Student: The target is a metal ABC transporter ATPase from Burkholderiaceae.

Target sequence: MGVGMQIAYLGFAGSAALEAEAGAQLVRLDRFRALISGCHLAIEALHTGNGRRAYDVRLDLITRGNELRPVQRCVGEDAKEAMCRAFTEAERALLALQNGQGKGTAATSPALEPGPHAHH

Starting nanobody, numbered sequentially along its chain: EVQLVESGGGLVQAGGSLRLSCAASGFTFSSYAMYWYRQAPGKQRVVVASINKGGKTAYSNSVKGRFTISRDNAKNTVYLQMNSLKPEDTAVYYCARVLDGGGPGSSHWGQGTQVTVSS

Predicted complex (target, then binder):
Amino acid sequence: MGVGMQIAYLGFAGSAALEAEAGAQLVRLDRFRALISGCHLAIEALHTGNGRRAYDVRLDLITRGNELRPVQRCVGEDAKEAMCRAFTEAERALLALQNGQGKGTAATSPALEPGPHAHH
Amino acid sequence: EVQLVESGGGLVQAGGSLRLSCAASGFTFSSYAMYWYRQAPGKQRVVVASINKGGKTAYSNSVKGRFTISRDNAKNTVYLQMNSLKPEDTAVYYCARVLDGGGPGSSHWGQGTQVTVSS
């Protein structure tokens, strides 16, 4: 009954070290398994103009209601560090969801309703 | 060898519709979750829709209610019906197969199909 994960590497091949770190980070989400069934982790290598490499890490949570909910993207020159920050953001988002649902209050749950100005 | 071939992209005016197809071969299609991603110029590739092997779907908020993912296991094909298209939907669209548990060799991507939505 754990939380599943799929990983995509864009612009580079990934590594066993990144796979191991992603697995370790995923453990942080297990306590939220009532809210999510899985996540999708995408790590994209970015080319700077000066030979430095940065990584753009995006995590999409898959809710039990089958919604893909993006977590704030994290960019950094250390892919493991950026990944760690992405999972920290996921925990914050999931805590907000849990608090909004934990009481069953009449107030609008802030994490479940799109804003009235959601437009493109 | 695993192959995913997207098709159905094109140029369309805002408000229009397109149906994308992704023909799969070289693996047991019915055993995989299938995803549609998109990548706008200069942006990272992002997930827009998924469908698991049992047919359950998930959508990003930006496309929910406008896009519909579906699969036909007899034809080894996943589809993305895109309605009420907006200029913000302009991107290369990729399909992907994904295994539980991940890993560098577990994801496969198609070549992509361009969707351009003009205002």
């Amino acid at each position: 009954m754990g939380v599943g994960m799929q990983i995509a590497y864009l612009g580079f091949a990934g590594s066993a070290a990144l796979e191991a770190e992603a697995g370790a980070q995923l453990v942080r989400l297990d306590r939220f398994r009532a809210l999510i069934s899985g996540c999708h982790l995408a790590i994209e290598a970015l080319h700077t103009g000066n030979g430095r490499r940065a990584y753009d890490v995006r995590l999409d949570l898959i809710t039990r209601g089958n919604e893909l909910r993006p977590v704030q993207r994290c960019v950094g020159e250390d892919a493991k560090e950026a990944m760690c920050r992405a999972f920290t953001e996921a925990e914050r988002a999931l805590l907000a969801l849990q608090n909004g649902q934990g009481k069953g209050t009449a107030a609008t749950s802030p994490a479940l309703e799109p804003g009235p100005h959601a437009h493109h | 060898e695993v192959q995913l071939v997207e098709s159905g992209g094109g140029l369309v005016q805002a408000g229009g519709s397109l149906r994308l197809s992704c023909a799969a071969s070289g693996f047991t299609f019915s055993s995989y979750a299938m995803y549609w991603y998109r990548q706008a110029p200069g942006k990272q590739r992002v997930v827009v829709a998924s469908i698991n092997k049992g047919g359950k779907t998930a959508y990003s908020n930006s496309v929910k209610g406008r896009f519909t993912i579906s699969r036909d296991n007899a034809k080894n094909t996943v589809y993305l019906q895109m309605n009420s298209l907006k200029p913000e939907d302009t991107a290369v669209y990729y399909c992907a197969r994904v295994l539980d548990g991940g890993g560098p060799g577990s994801s496969h991507w198609g070549q992509g199909t361009q969707v351009t939505v003009s205002s």

Tutor: The structures are computed, so every effect on binding is a prediction rather than a measurement.

Student: What does the first trial, Y59R in the binder's CDR2, do?

Tutor: It is predicted to strengthen binding. The starting design has no reliable placement on the target, whereas R59 makes backbone-to-backbone hydrogen bonds with target N66 and L68. Those bonds need no particular side chain, so they don't explain why arginine helps. This variant becomes the parent sequence.

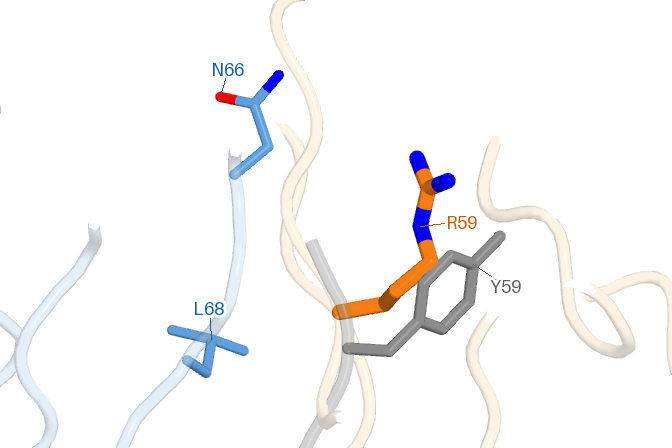
Y59R beside target N66 and L68, with the old side chain gray, the new one orange and target residues blue. These views use one predicted model apiece and draw its polar contacts as dashes; only those that persist from model to model count as bonds in the text.

Student: What about T57A, also in CDR2?

Tutor: Predicted binding is weaker. Both threonine and alanine only graze target N66. Binder K56 gains contact with that residue, but CDR3 loses hydrogen bonds to target M5 and E19 and packing against S15, so the cost may be indirect. The parent sequence keeps T57.

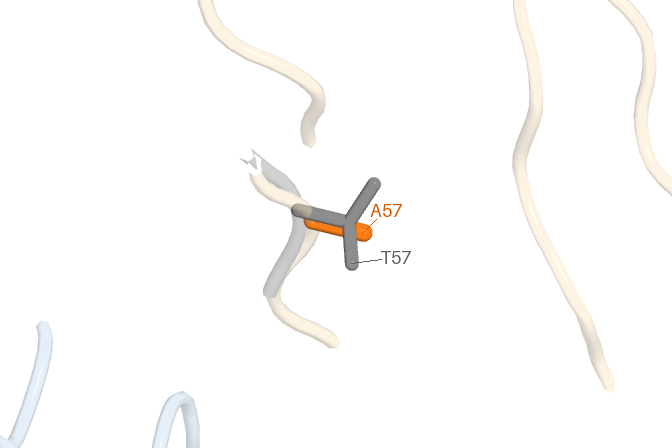
T57A in the binder, with no target residue near enough to be drawn.

Student: And T57V together with S106R in CDR3?

Tutor: This variant is far less likely to bind, by the model. Binder T57 and S106 only brush target N66 and I7, respectively, yet with both replaced the nanobody has no dependable pose. Neither mutation can be blamed alone, and neither is kept.

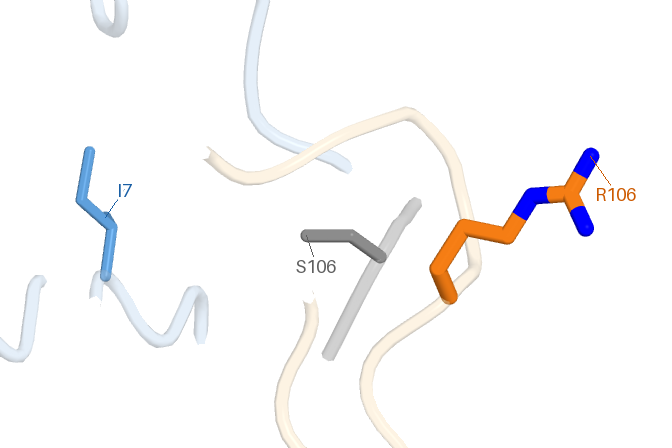
S106R shown with target I7.

Student: How does G103D in CDR3 fare?

Tutor: Computed binding goes down. The glycine backbone hydrogen-bonds to target E19, while aspartate finds no lasting contact. Binder G102 takes over that bond and L99 gains one to target I7, but the loop loses contact with target A13 and S15. An acid near E19 may be repelled, or the loop may need glycine's flexibility. G103 stays.

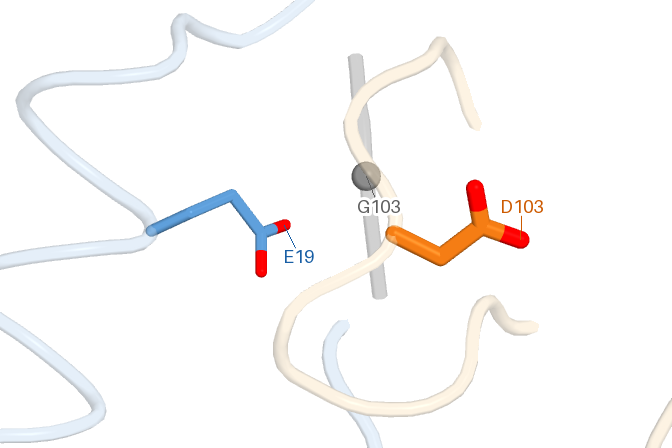
G103D shown with target E19.

Student: What happens with Y35F in CDR1 plus G101L in CDR3?

Tutor: Predicted binding is much stronger. Without the hydroxyl, F35 gives up hydrogen bonds to target Q6 and H40 but still rests against both. L101 retains glycine's backbone bond to target M5 and adds packing against M5 and I7 on a strand and E19 and A22 on a helix.

Binder L99 and W109 also gain hydrogen bonds to the target backbone at I7 and Y9, while binder residues 103 to 105 lose contacts. Filling the largely nonpolar space between strand and helix plausibly helps, though this trial cannot separate the two mutations. Both enter the parent sequence.

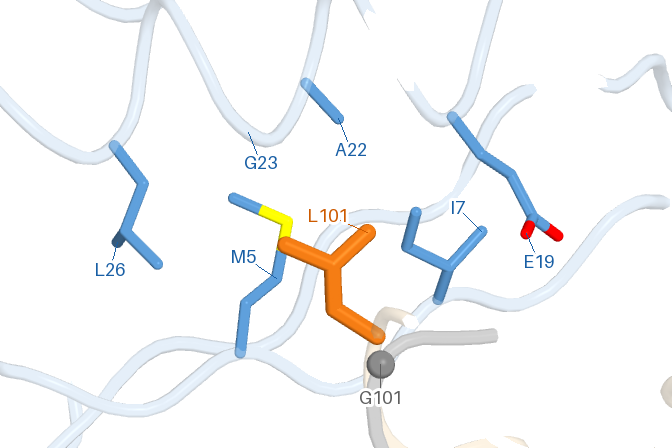
G101L among target M5, I7, E19, A22, G23 and L26.

Student: What does D100H do, next door?

Tutor: It is predicted to weaken binding sharply. Aspartate only skims target M5 and Q6, whereas histidine lies against Q6. Binder L99 gains packing with target Y9, and binder W109 loses its hydrogen bond there. These small shifts don't account for so large a drop. D100 is retained.

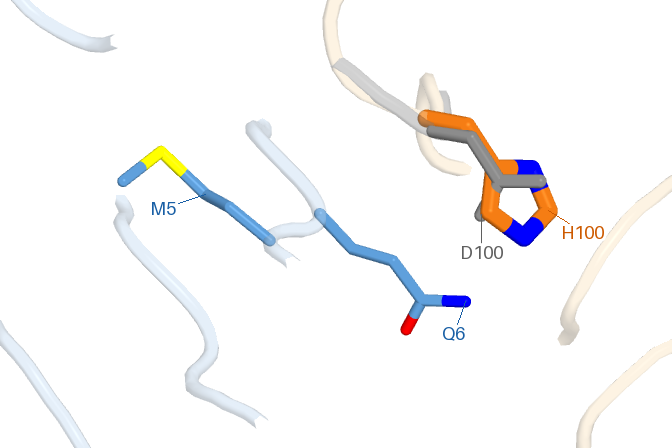
D100H shown with target M5 and Q6.

Student: And L99K, in the same loop?

Tutor: Computed binding goes up. Lysine keeps the backbone bond to target I7, adds packing against it and forms a salt bridge with target E19. The backbone of binder G102 also bonds to that glutamate. A long carbon chain with a positive tip seems to suit a nonpolar residue beside an acid. K99 joins the parent sequence.

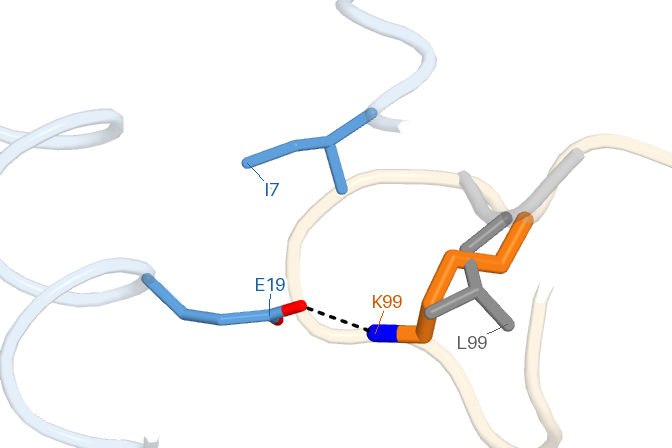
L99K shown with target I7 and E19.

Student: What comes of pairing V98I with D100Y?

Tutor: Predicted binding is about the same. The larger I98 keeps valine's contacts with target Q6 and I7 and also reaches A8 and H40. Y100 packs against target Q6 where aspartate, in this parent sequence, hydrogen-bonds to it. Binder L101 and S107 lose packing with target I7 and A8, respectively, so gains and losses may cancel. Neither mutation is carried forward.

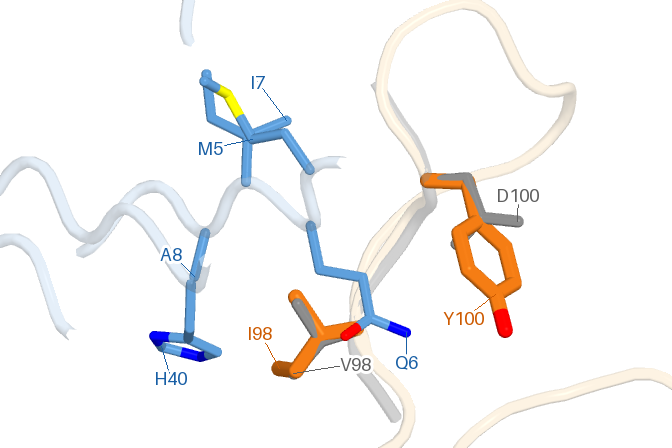
V98I and D100Y with target M5, Q6, I7, A8 and H40.

Student: What if R59Y restores the original tyrosine?

Tutor: Computed binding hardly moves. The backbone bonds to target N66 and L68 persist, though arginine's additional hydrogen bond and packing with N66 go. Binder K64 gains a bond to target G65, and binder G102 loses its bond to target E19. Arginine's earlier advantage appears to depend on context, perhaps fading once CDR3 is better anchored. R59 remains.

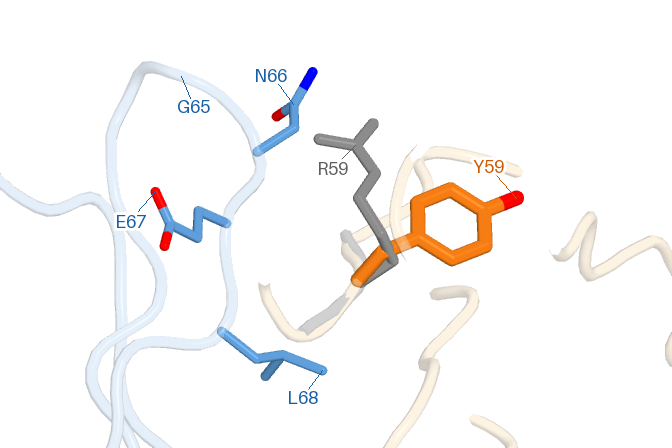
R59Y beside target G65, N66, E67 and L68.

Student: How about S107M in CDR3?

Tutor: The nanobody is less likely to bind, by the model. Both side chains lie against target A8, but methionine lacks serine's hydrogen bond to the backbone of target I7. Binder L101 also loses contact with target I7, and binder G102 its bond to target E19. A small hydroxyl probably fits this strand edge better, and S107 stays.

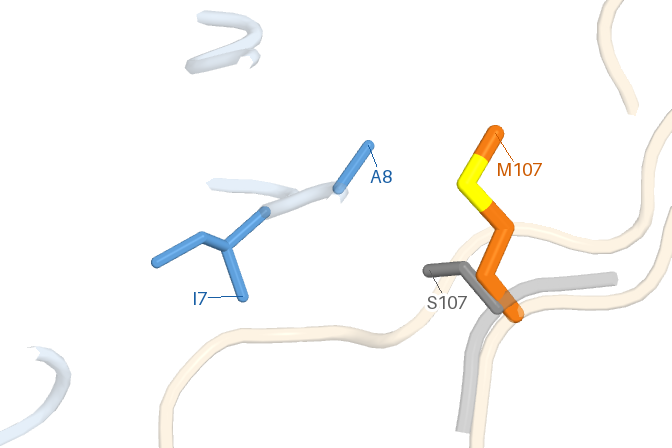
S107M shown with target I7 and A8.

Student: What does a branched side chain do in R59I?

Tutor: It leaves predicted binding essentially unchanged. Isoleucine drops arginine's extra contacts with target N66 but preserves the backbone bonds to N66 and L68, which suggests that the main chain does the work here. The parent sequence stands.

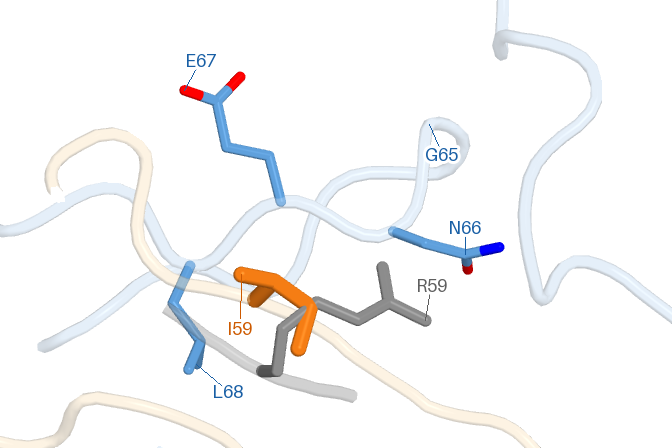
R59I beside target G65, N66, E67 and L68.

Student: And R59H?

Tutor: By the model, it is about as likely to bind as the parent sequence. Again the backbone bonds survive and the extra contacts with target N66 disappear, while binder K64 picks up a bond to the backbone of target G65. Histidine is tolerated but not adopted.

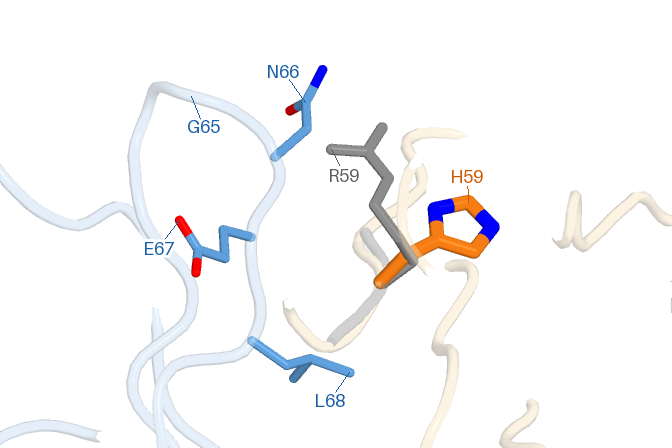
R59H beside target G65, N66, E67 and L68.

Student: Back in CDR3, what is the effect of K99I?

Tutor: Computed binding stays about level. Isoleucine holds the backbone bond to target I7, packs against Y9 instead of I7 and loses the salt bridge to E19. Neighboring binder residues shed contacts with target I7 and E19, while binder Q44, N61 and L101 gain them with target R73, E67 and G23, respectively. So although lysine outperforms leucine, its charge seems dispensable, perhaps because other contacts compensate. K99 is kept.

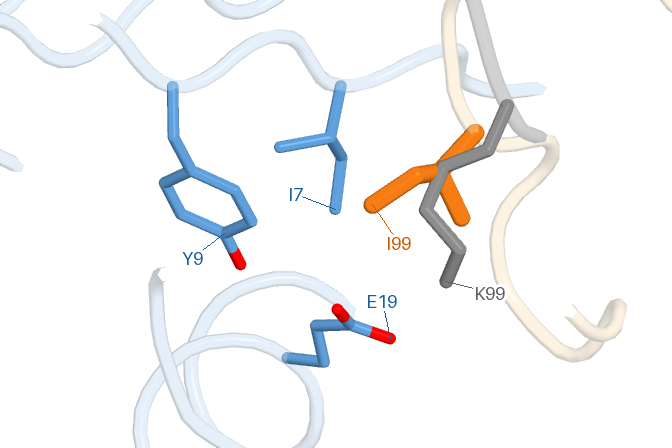
K99I shown with target I7, Y9 and E19.

Student: What about D100S?

Tutor: There is little change in predicted binding. Serine only brushes target M5 and Q6, losing aspartate's hydrogen bond to Q6, and binder G102 loses its bond to target E19. Neither bond looks essential. The parent sequence keeps D100.

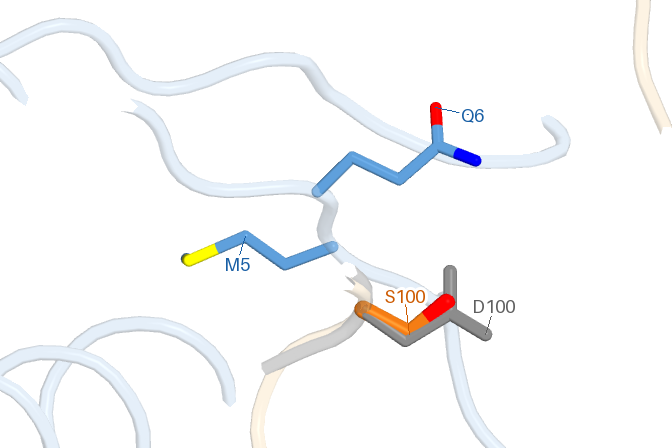
D100S shown with target M5 and Q6.

Student: And D100N combined with G102L?

Tutor: The pair is predicted to leave binding much as it is. N100 loses the hydrogen bond to target Q6. L102 keeps glycine's backbone bond to target E19 and adds packing there, while binder L101 loses contact with target I7. With no net benefit, neither mutation is taken up.

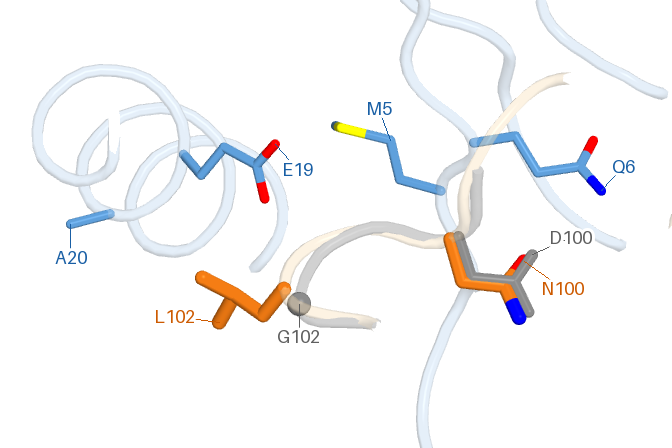
G102L and D100N with target M5, Q6, E19 and A20.

Student: How does L101I compare?

Tutor: Predicted binding is similar. Isoleucine retains the backbone bond to target M5 and the packing with M5 and A22, but not with I7 or E19. The contacts it keeps may be enough for this site. L101 stays.

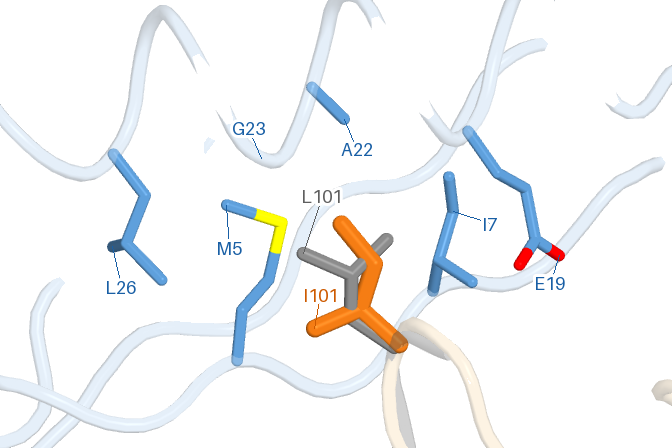
L101I among target M5, I7, E19, A22, G23 and L26.

Student: Which design comes out best overall?

Tutor: The one carrying Y35F, Y59R, L99K and G101L. It is far more likely to bind than the start, by the model, though confidence in its interface is only moderate.

Its sequence is: EVQLVESGGGLVQAGGSLRLSCAASGFTFSSYAMFWYRQAPGKQRVVVASINKGGKTARSNSVKGRFTISRDNAKNTVYLQMNSLKPEDTAVYYCARVKDLGGPGSSHWGQGTQVTVSS

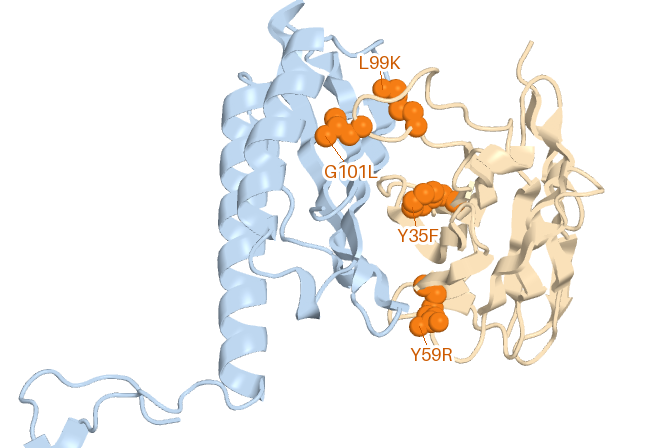
The whole final complex, with the target pale blue, the binder pale orange and the side chains that differ from the start as orange spheres.

Student: What does this target want from a binder?

Tutor: The predictions favor a CDR3 that runs along the target strand from M5 to L10, with backbone bonds from binder positions 99 and 101 and packing from binder V98 and W109. They favor leucine or isoleucine at 101, between strand and helix, in combination with phenylalanine at 35 against target Q6 and H40. Lysine or isoleucine suits binder position 99, and serine supplies a hydrogen bond at 107.

Binder position 59 provides a second backbone anchor at target N66 and L68 and accepts varied side chains once the other mutations are present. From the framework, Y37, Q44, R45 and V47 meet target H40, R58, R73, L10 and D60, though no trial tests them.

The predictions argue against methionine at binder position 107, alanine at 57, T57V together with S106R, and aspartate at 103 near target E19. Position 100 tolerates several replacements alongside K99, but histidine, tried only alongside L99, is best avoided.